# Shaping a nanobody to a charged surface with a hydrophobic patch

The site on this target, a pyridoxamine 5'-phosphate oxidase N-terminal domain-containing protein from Actinomycetes, posed a mixed chemical problem. Acidic side chains and arginines lay beside a hydrophobic patch, so a binder had to cover nonpolar surface while accommodating charges of both signs.

Target sequence: MATTSDPNASTGVPAQAASPTGPTARATGTTDDLRPGPDSAATWGEFVGADPDFSGVVGAAFRAHRHHVLATIRKDGAPRVSGTEVDFRGDEMLFGSMPGARKARDLQRDPRFALHAMPGDTSMQPGDVKISGLALEVRDKAELSRLLGPEEEVGEGVHVFRVLLTDAVLTTVEGDELVVRTWRPATGVREIRRQG

Starting nanobody: DVQLVESGGGLVQAGGSLRLSCAASGFTFSNYEMYWGRQAPGKGREWVSGIDKYGDNKAYASSVKGRFTISRDNAKNTLYLQMNNLKPEDTALYYCAKYSPYTGNFLYWGQGTQVTVSS

Predicted starting complex, target first:
């Protein structure tokens, strides 16, 4: 934003921070250029590195079924619920979307999402898992090749989103207690227990 | 080059068994869900079975459930189909396929191996 304020002003004006608050500022850049700082959001690999046991439980829930429930934000701010597959590639969590899908347009406008793993049976075993975060569209061809491998041919107009987690939540029933474990990059796992 | 090479087909009597293999190369096999499909003479290709990339979740067409077992060995880049209690209706060219959610066609197919079940 052109203003009289100098973005180099070390003492002062936070508002000129310029550049990367919107995806339109960098149409051809990598998603690493657009991500928030490491205490705000984490790649899948960063989550695994921070807490291998908890991320193992979270990952197992997403591997147990093909489709999961994705929440995105419509243009008018209302929620949208849709199905999505989740793809783990090395240290990345990804999902794709067909050309022109409404969930993809939602994420291009506002990358915030929530994703609930497909619930298991009525026993609540091994528990319910959900994550929240940012889904950043990967447009750069070199980045797509690194994420998916050079042999992967991405169909025309297909959307690929790289997941950055802001939190992961596991809810279990342990004895007569409801146990909610929440992981965040800045705090790690915090646990709340409630008597049933 | 992505390659899928099926083998293990042949002629077998009804009630018999065969084990098909699909050797994969040219891609990171453990990143991909894999399928078996088949095509009988004069018919379209039908899906037979699928397995996720971890080997944990498996699915079968109703016509083969209980008789066929899909498996994979990610260390050997190989997909398998154990076929038991074979019937003449199972006669077909059997193909393996690599599934990708990122392609317009979703599936990359191998060349196939012939299974012929005599009565």

All structures and binding outcomes here were computed, and none was measured. Numbering is sequential along each chain and follows no antibody scheme. Residues belong to the binder unless identified as the target's.

Initially, the first binding loop, CDR1, met target Arg89, Glu151 and Glu152, with Glu33 and Tyr35 reaching target Arg66. CDR2 lay against target Arg63, Asp87 and Phe88, while CDR3 placed Tyr102 on the hydrophobic patch. Each trial modified the working design, meaning the best so far, and was compared with it.

## CDR1 and the tip of CDR3

In trial 1, Gly26Asn and Asn31Gln were predicted to leave the nanobody less able to bind. Gly26 had grazed target Glu151, and Asn31 had rested against target Arg89. The variant could not be placed reliably, so its contacts offered no explanation.

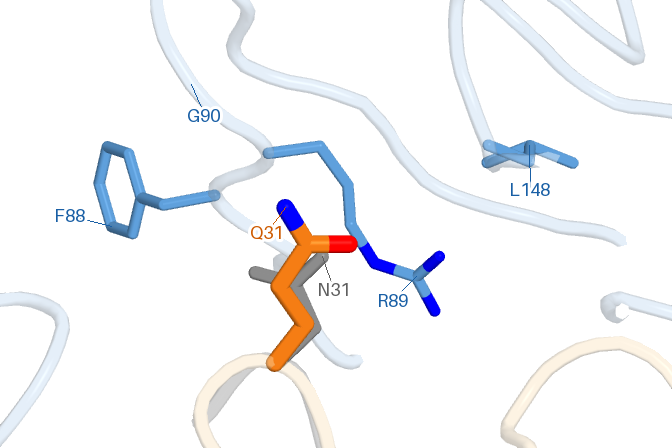
Asn31Gln near target Phe88, Arg89 and Leu148, with the old side chain gray, the new one orange and target residues blue. These views use one predicted model apiece and draw its polar contacts as dashes; the text counts only contacts that most of the models share.

After Pro101Gln and Tyr102Phe in trial 2, the modelled binder held on more tightly. Pro101 had scarcely reached the target, whereas Gln101 lay against target Glu85 and Phe95 and hydrogen-bonded to the backbone of target Gly96. Phe102 gave up tyrosine's hydrogen bond to target Asp87, but added target Leu94 and Phe95 to its neighbours and kept the backbone hydrogen bond with target Gly155.

A new polar anchor and a more hydrophobic ring could both have helped. The pair entered the working design.

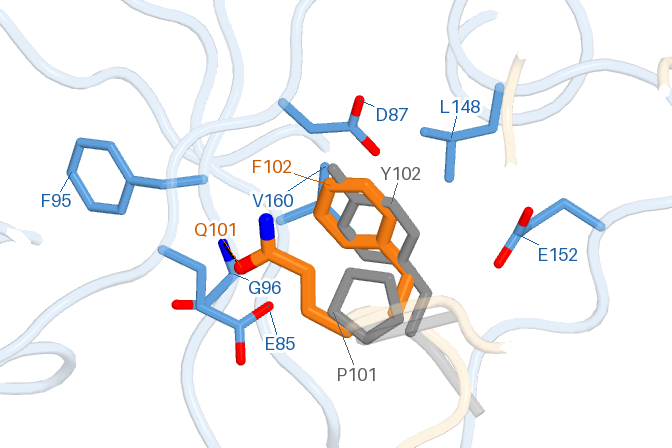
Pro101Gln and Tyr102Phe among target Glu85, Asp87, Phe95, Gly96 and Leu148.

Trial 3, Asn31Arg with Asp52Asn, was judged by the prediction as probably a worse binder. Asn31 had touched target Arg89, and Asp52 had brushed target Arg63. Repulsion between arginines was plausible, but no trustworthy arrangement emerged to support it.

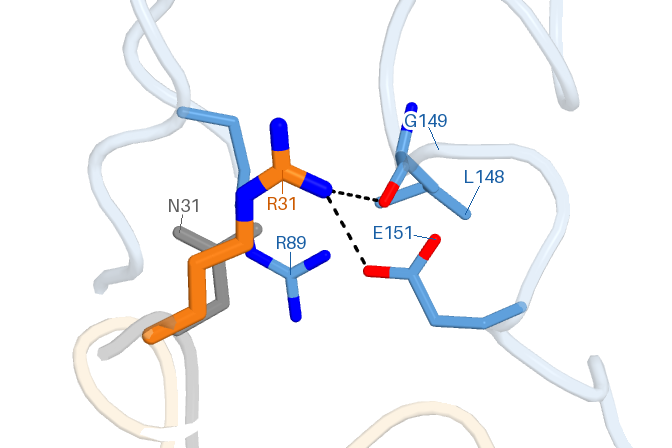
Asn31Arg near target Arg89, Leu148 and Glu151.

Trial 4's Asn31Trp, Tyr99Gln and Gln101Trp variant greatly underperformed the working design in computed binding. It replaced residues that had contacted target Arg89, Glu85 and Gly96. Two bulky tryptophans may have been hard to accommodate, although the complex was too uncertain to tell.

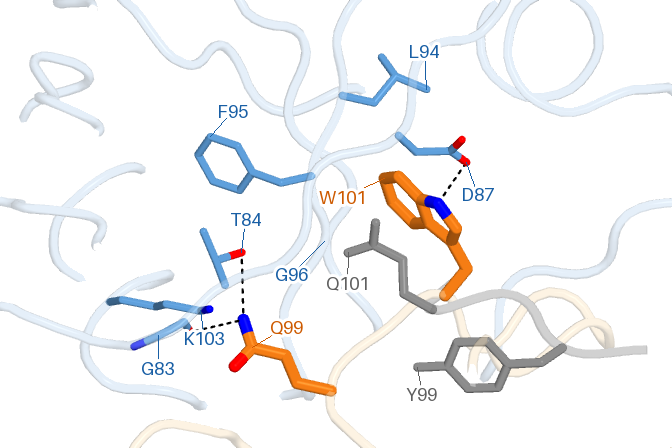
Gln101Trp and Tyr99Gln near target Thr84, Asp87, Phe95 and Gly96.

With Phe27Met and Thr103Ser in trial 5, the nanobody was expected to bind more avidly. Met27 preserved the contact with target Glu151, which Val2 and Tyr32 now touched too. Ser103 hydrogen-bonded to target Glu152, which threonine had only skimmed, and Phe102 reached target Arg89. The slimmer side chains may have let the loops settle closer. Both were kept.

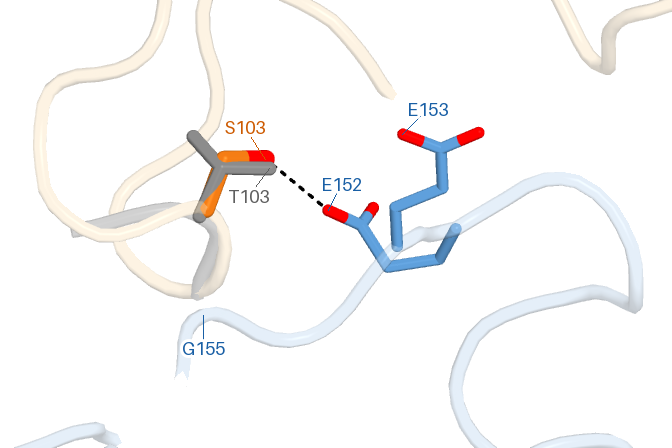
Thr103Ser beside target Glu152, Glu153 and Gly155.

Trial 6 restored two starting residues through Met27Phe and Gln101Pro, and was predicted to leave the design less able to bind. Phe27 still touched target Glu151, but Val2 no longer did, and Ser103 lost its hydrogen bond. Pro101 lay against target Glu85 and Asp87 without bonding to target Gly96, suggesting a role for glutamine's amide.

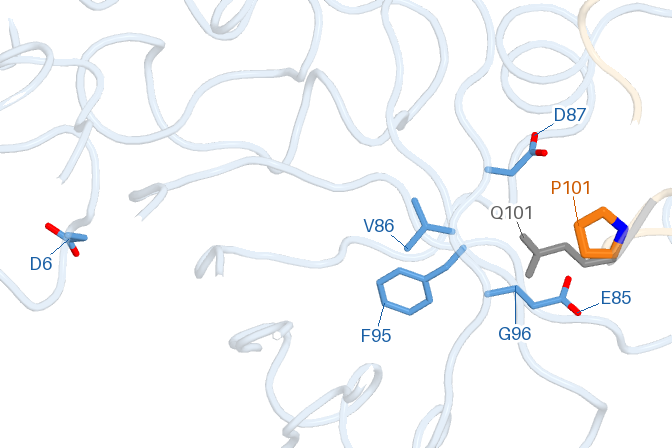
Gln101Pro near target Glu85, Asp87, Phe95 and Gly96.

## The base of CDR3 and the CDR2 flank

After Asn105Gly and Leu107Tyr in trial 7, the predicted grip was tighter, and both were carried forward. Asn105 had grazed target Asn8 and Met98, while Leu107 had no stable partner. Neither new residue made a lasting contact, and Ser103 lost its bond to target Glu152, so the contacts did not explain the gain.

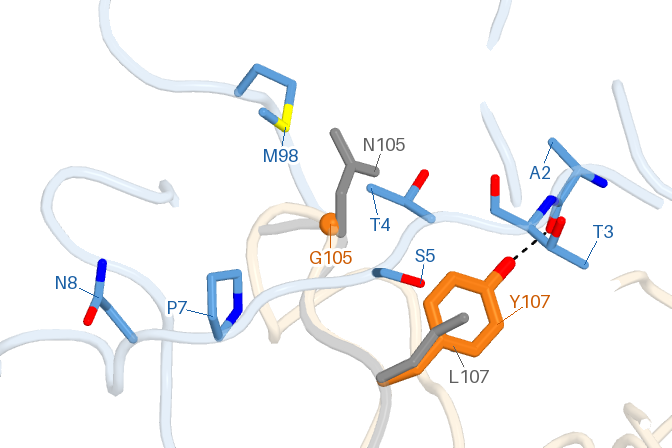
Asn105Gly and Leu107Tyr with target Pro7, Asn8 and Met98.

Trial 8 combined Asp56Glu, Ala59Tyr and Phe106Lys, probably a better binder according to the prediction. None of the old residues had engaged the target steadily. Glu56, one methylene longer than aspartate, formed a salt bridge with target Arg63, and Tyr59 leaned on target Arg66, while Lys106 stayed unengaged. Acids and aromatic rings both suit arginine, which may explain the improvement. All three joined the working design.

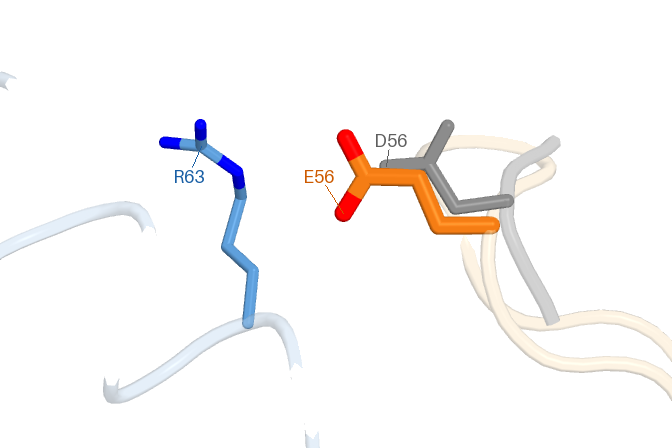
Asp56Glu beside target Arg63.

## The hydrophobic patch and its rim

In trial 9, Gln101Asn with Phe102Val fell far below the working design in predicted binding. The shorter Asn101 lost the hydrogen bond to target Gly96. Val102 kept its backbone bond to target Gly155 and touched target Glu152 and Val160, but no longer covered target Leu94, Phe95 or Leu148. Similar chemistry with less reach was apparently insufficient.

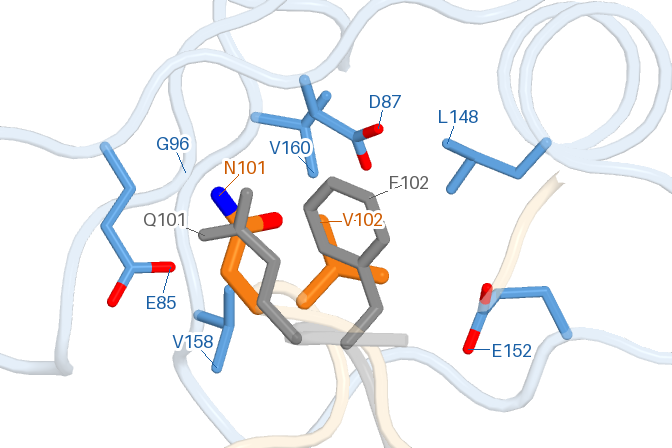
Gln101Asn and Phe102Val among target Glu85, Gly96, Leu148 and Val160.

With Met27Arg and Gly104Phe in trial 10, the nanobody was expected to bind far less avidly. Arg27 turned methionine's contact with target Glu151 into a salt bridge, and Phe104 spread over target Met98, Gly155 and Val158, which glycine had only brushed. However, Val2 and Thr28 let go of target Glu151, and Asn31 lost its backbone bond to target Arg89. The additions may have come at the cost of CDR1's fit or glycine's flexibility.

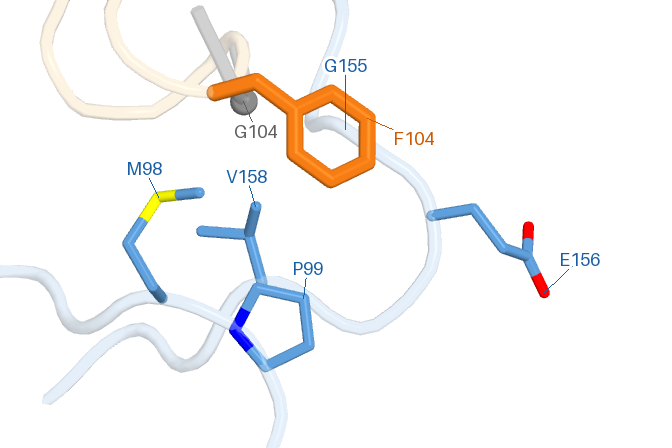
Gly104Phe against target Met98, Pro99, Gly155, Glu156 and Val158.

Trial 11's Tyr54Phe, Tyr59Ala and Gln101Ile were predicted to reduce the ability to bind. Phe54 stayed on target Arg63 and added target Phe88, but Ala59 could not reach target Arg66. Ile101 lay along target Glu85, Val86 and Asp87, with no amide to offer target Gly96. Either loss could have outweighed the new packing.

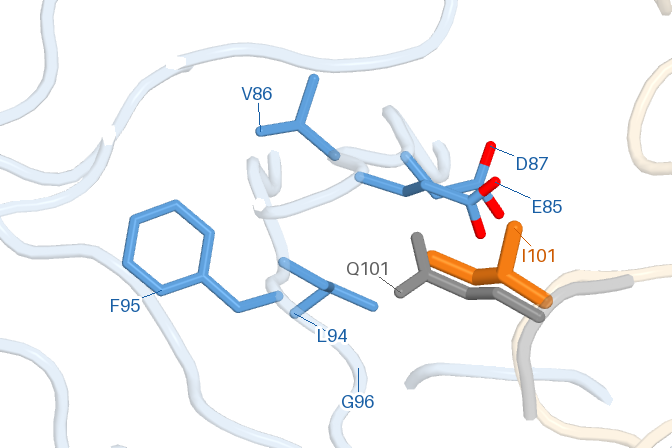
Gln101Ile near target Glu85, Val86, Asp87 and Gly96.

After Tyr54Asp and Ser103Tyr in trial 12, the modelled binder held on much more loosely. Despite its complementary charge, Asp54 hardly touched target Arg63, where the ring had rested, and Asn57 lost its bond to that arginine's backbone. Tyr103 met target Glu153 more fully than serine had, and Tyr99 gained contacts, apparently without compensating.

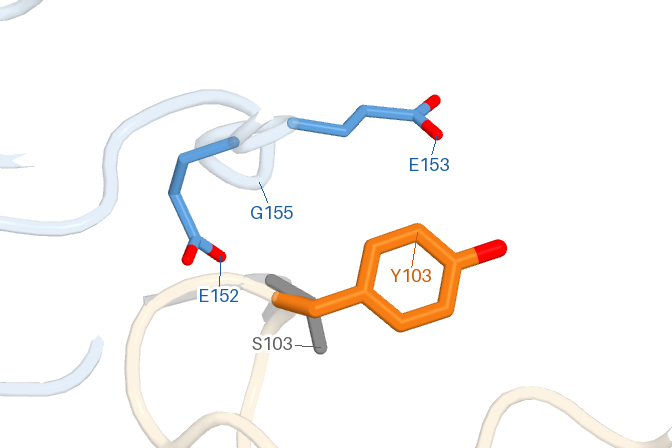
Ser103Tyr beside target Glu152, Glu153 and Gly155.

## The target's arginines and acidic loop

Trial 13, Met27Lys with Glu33Tyr, was computed to be a much worse binder. Lys27 stayed against target Glu151 without forming a salt bridge, while Val2's contact and the backbone bonds of Thr28 and Asn31 disappeared. Tyr33 touched target Arg66 but could not replace glutamate's charge pairing with it, a plausible source of the decline.

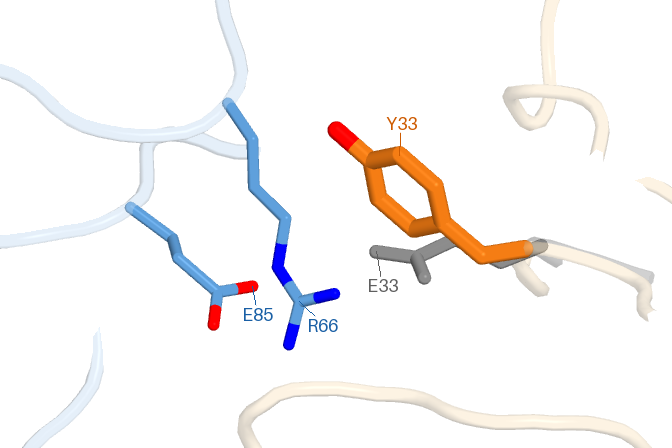
Glu33Tyr near target Arg66 and Glu85.

Trial 14's Met27Asp and Asn57Asp variant badly underperformed the working design in predicted binding. The nanobody sat differently: Asp27 had left target Glu151, perhaps through charge repulsion, and Asp57 paired with target Arg102, whereas asparagine had bonded to the backbone of target Arg63.

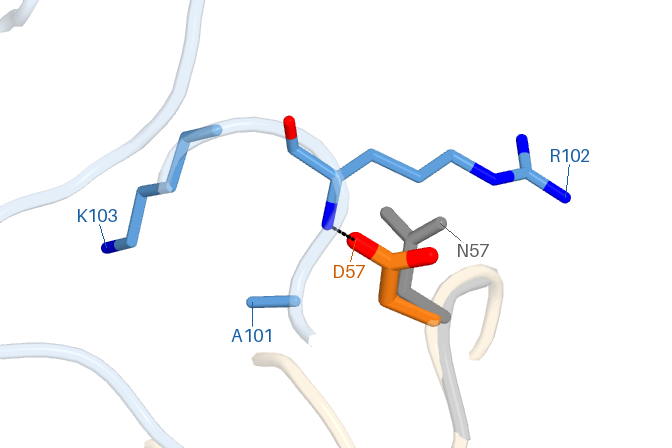
Asn57Asp near target Ala101, Arg102 and Lys103, with the old binder overlaid on the new pose.

With Tyr32Val and Tyr35Ile in trial 15, less avid binding was expected. Tyr32 had hydrogen-bonded to target Glu151 and Glu152, and Tyr35 to target Arg66. Neither replacement kept a steady contact, presumably because short nonpolar side chains lacked both the reach and the hydroxyl.

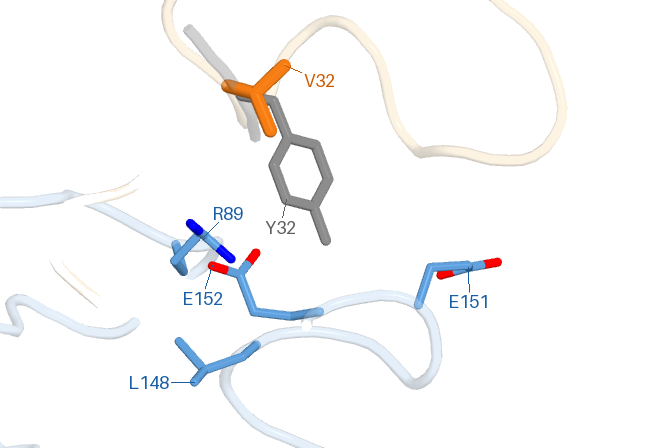
Tyr32Val near target Arg89, Leu148, Glu151 and Glu152.

## CDR3 and its neighbouring loops

In trial 16, Ser100Thr and Gln101Gly were predicted to leave the nanobody far less able to bind. Thr100 preserved serine's hydrogen bond to target Glu152, whereas Gly101 gave up target Phe95 and Gly96. The missing glutamine seemed the likelier cause, though it was not tested alone.

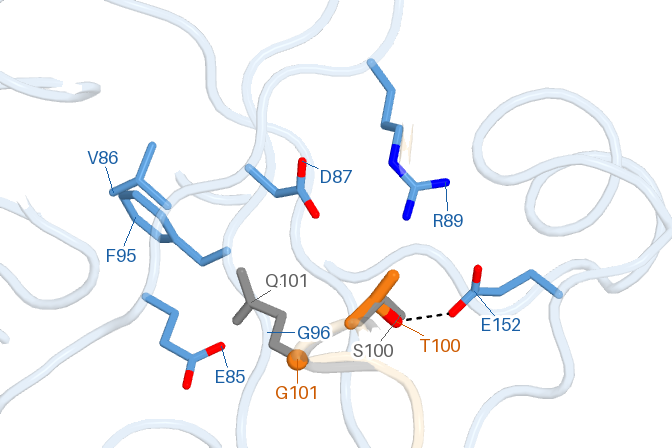
Ser100Thr and Gln101Gly among target Glu85, Phe95, Gly96 and Glu152.

After Glu56Trp, Gln101Tyr and Phe102Arg in trial 17, the computed hold was much looser. The binder shifted, with Tyr101 taking over the hydrophobic patch and Arg102 pairing with target Glu153, possibly because a charge suited the patch poorly. Trp56 also forfeited the salt bridge to target Arg63.

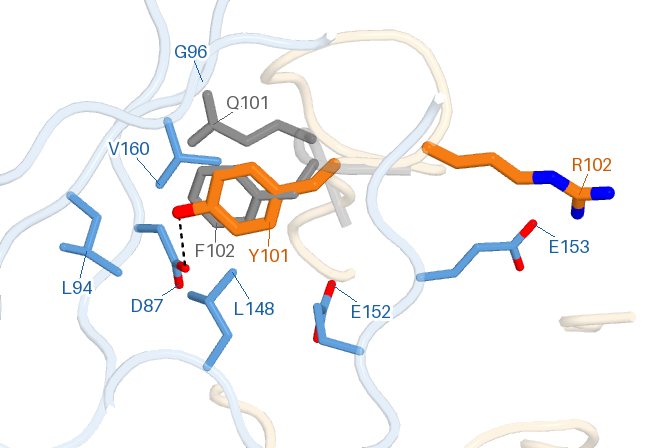
Gln101Tyr and Phe102Arg with target Asp87, Leu148, Glu153 and Val160.

Trial 18, Tyr32His with Glu56Asp, gave what the prediction marked as probably a worse binder. His32 only brushed target Glu151 and Glu152, losing tyrosine's hydrogen bonds, and Phe102 slipped off target Arg89. Asp56 this time maintained the salt bridge to target Arg63, pointing tentatively to position 32 as the cause.

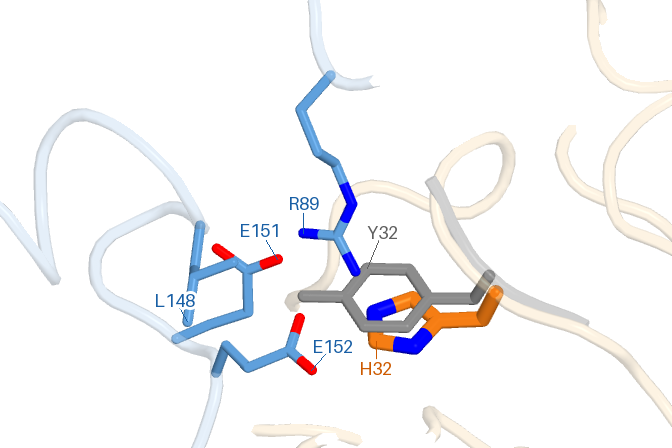
Tyr32His near target Arg89, Leu148, Glu151 and Glu152.

## The whole interface

The best design was the one from trial 8, predicted to bind far better than the start. It carried Phe27Met, Asp56Glu, Ala59Tyr, Pro101Gln, Tyr102Phe, Thr103Ser, Asn105Gly, Phe106Lys and Leu107Tyr.

Final nanobody: DVQLVESGGGLVQAGGSLRLSCAASGMTFSNYEMYWGRQAPGKGREWVSGIDKYGENKYYASSVKGRFTISRDNAKNTLYLQMNNLKPEDTALYYCAKYSQFSGGKYYWGQGTQVTVSS

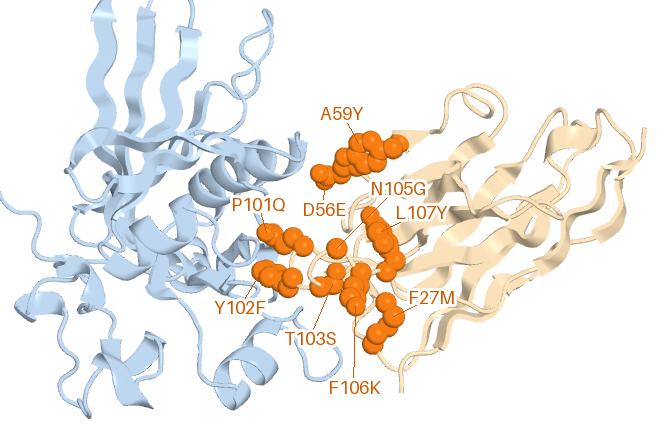
The final complex, with the target pale blue, the binder pale orange and side chains that differ from the start as orange spheres.

Because substitutions always came in groups, preferences at single positions remained inferences. At the centre, the predictions favored a nonpolar aromatic ring at 102 against target Leu94, Phe95, Leu148 and Val160, beside a glutamine at 101 long enough to bond to the backbone of target Gly96.

Around that centre, they favored flexible Met27 and hydrogen-bonding Tyr32 at the acidic loop. For target Arg66 they preferred an acid at 33 with tyrosines at 35 and 59, and for target Arg63 an acid at 56 with Tyr54 and Asn57.

They disfavored variants that shortened the side chains at 101 or 102, removed the interface tyrosines at 32, 35, 54 or 59, put charge at 27 or 102, or added bulk at 31, 103 or 104, even when new contacts appeared.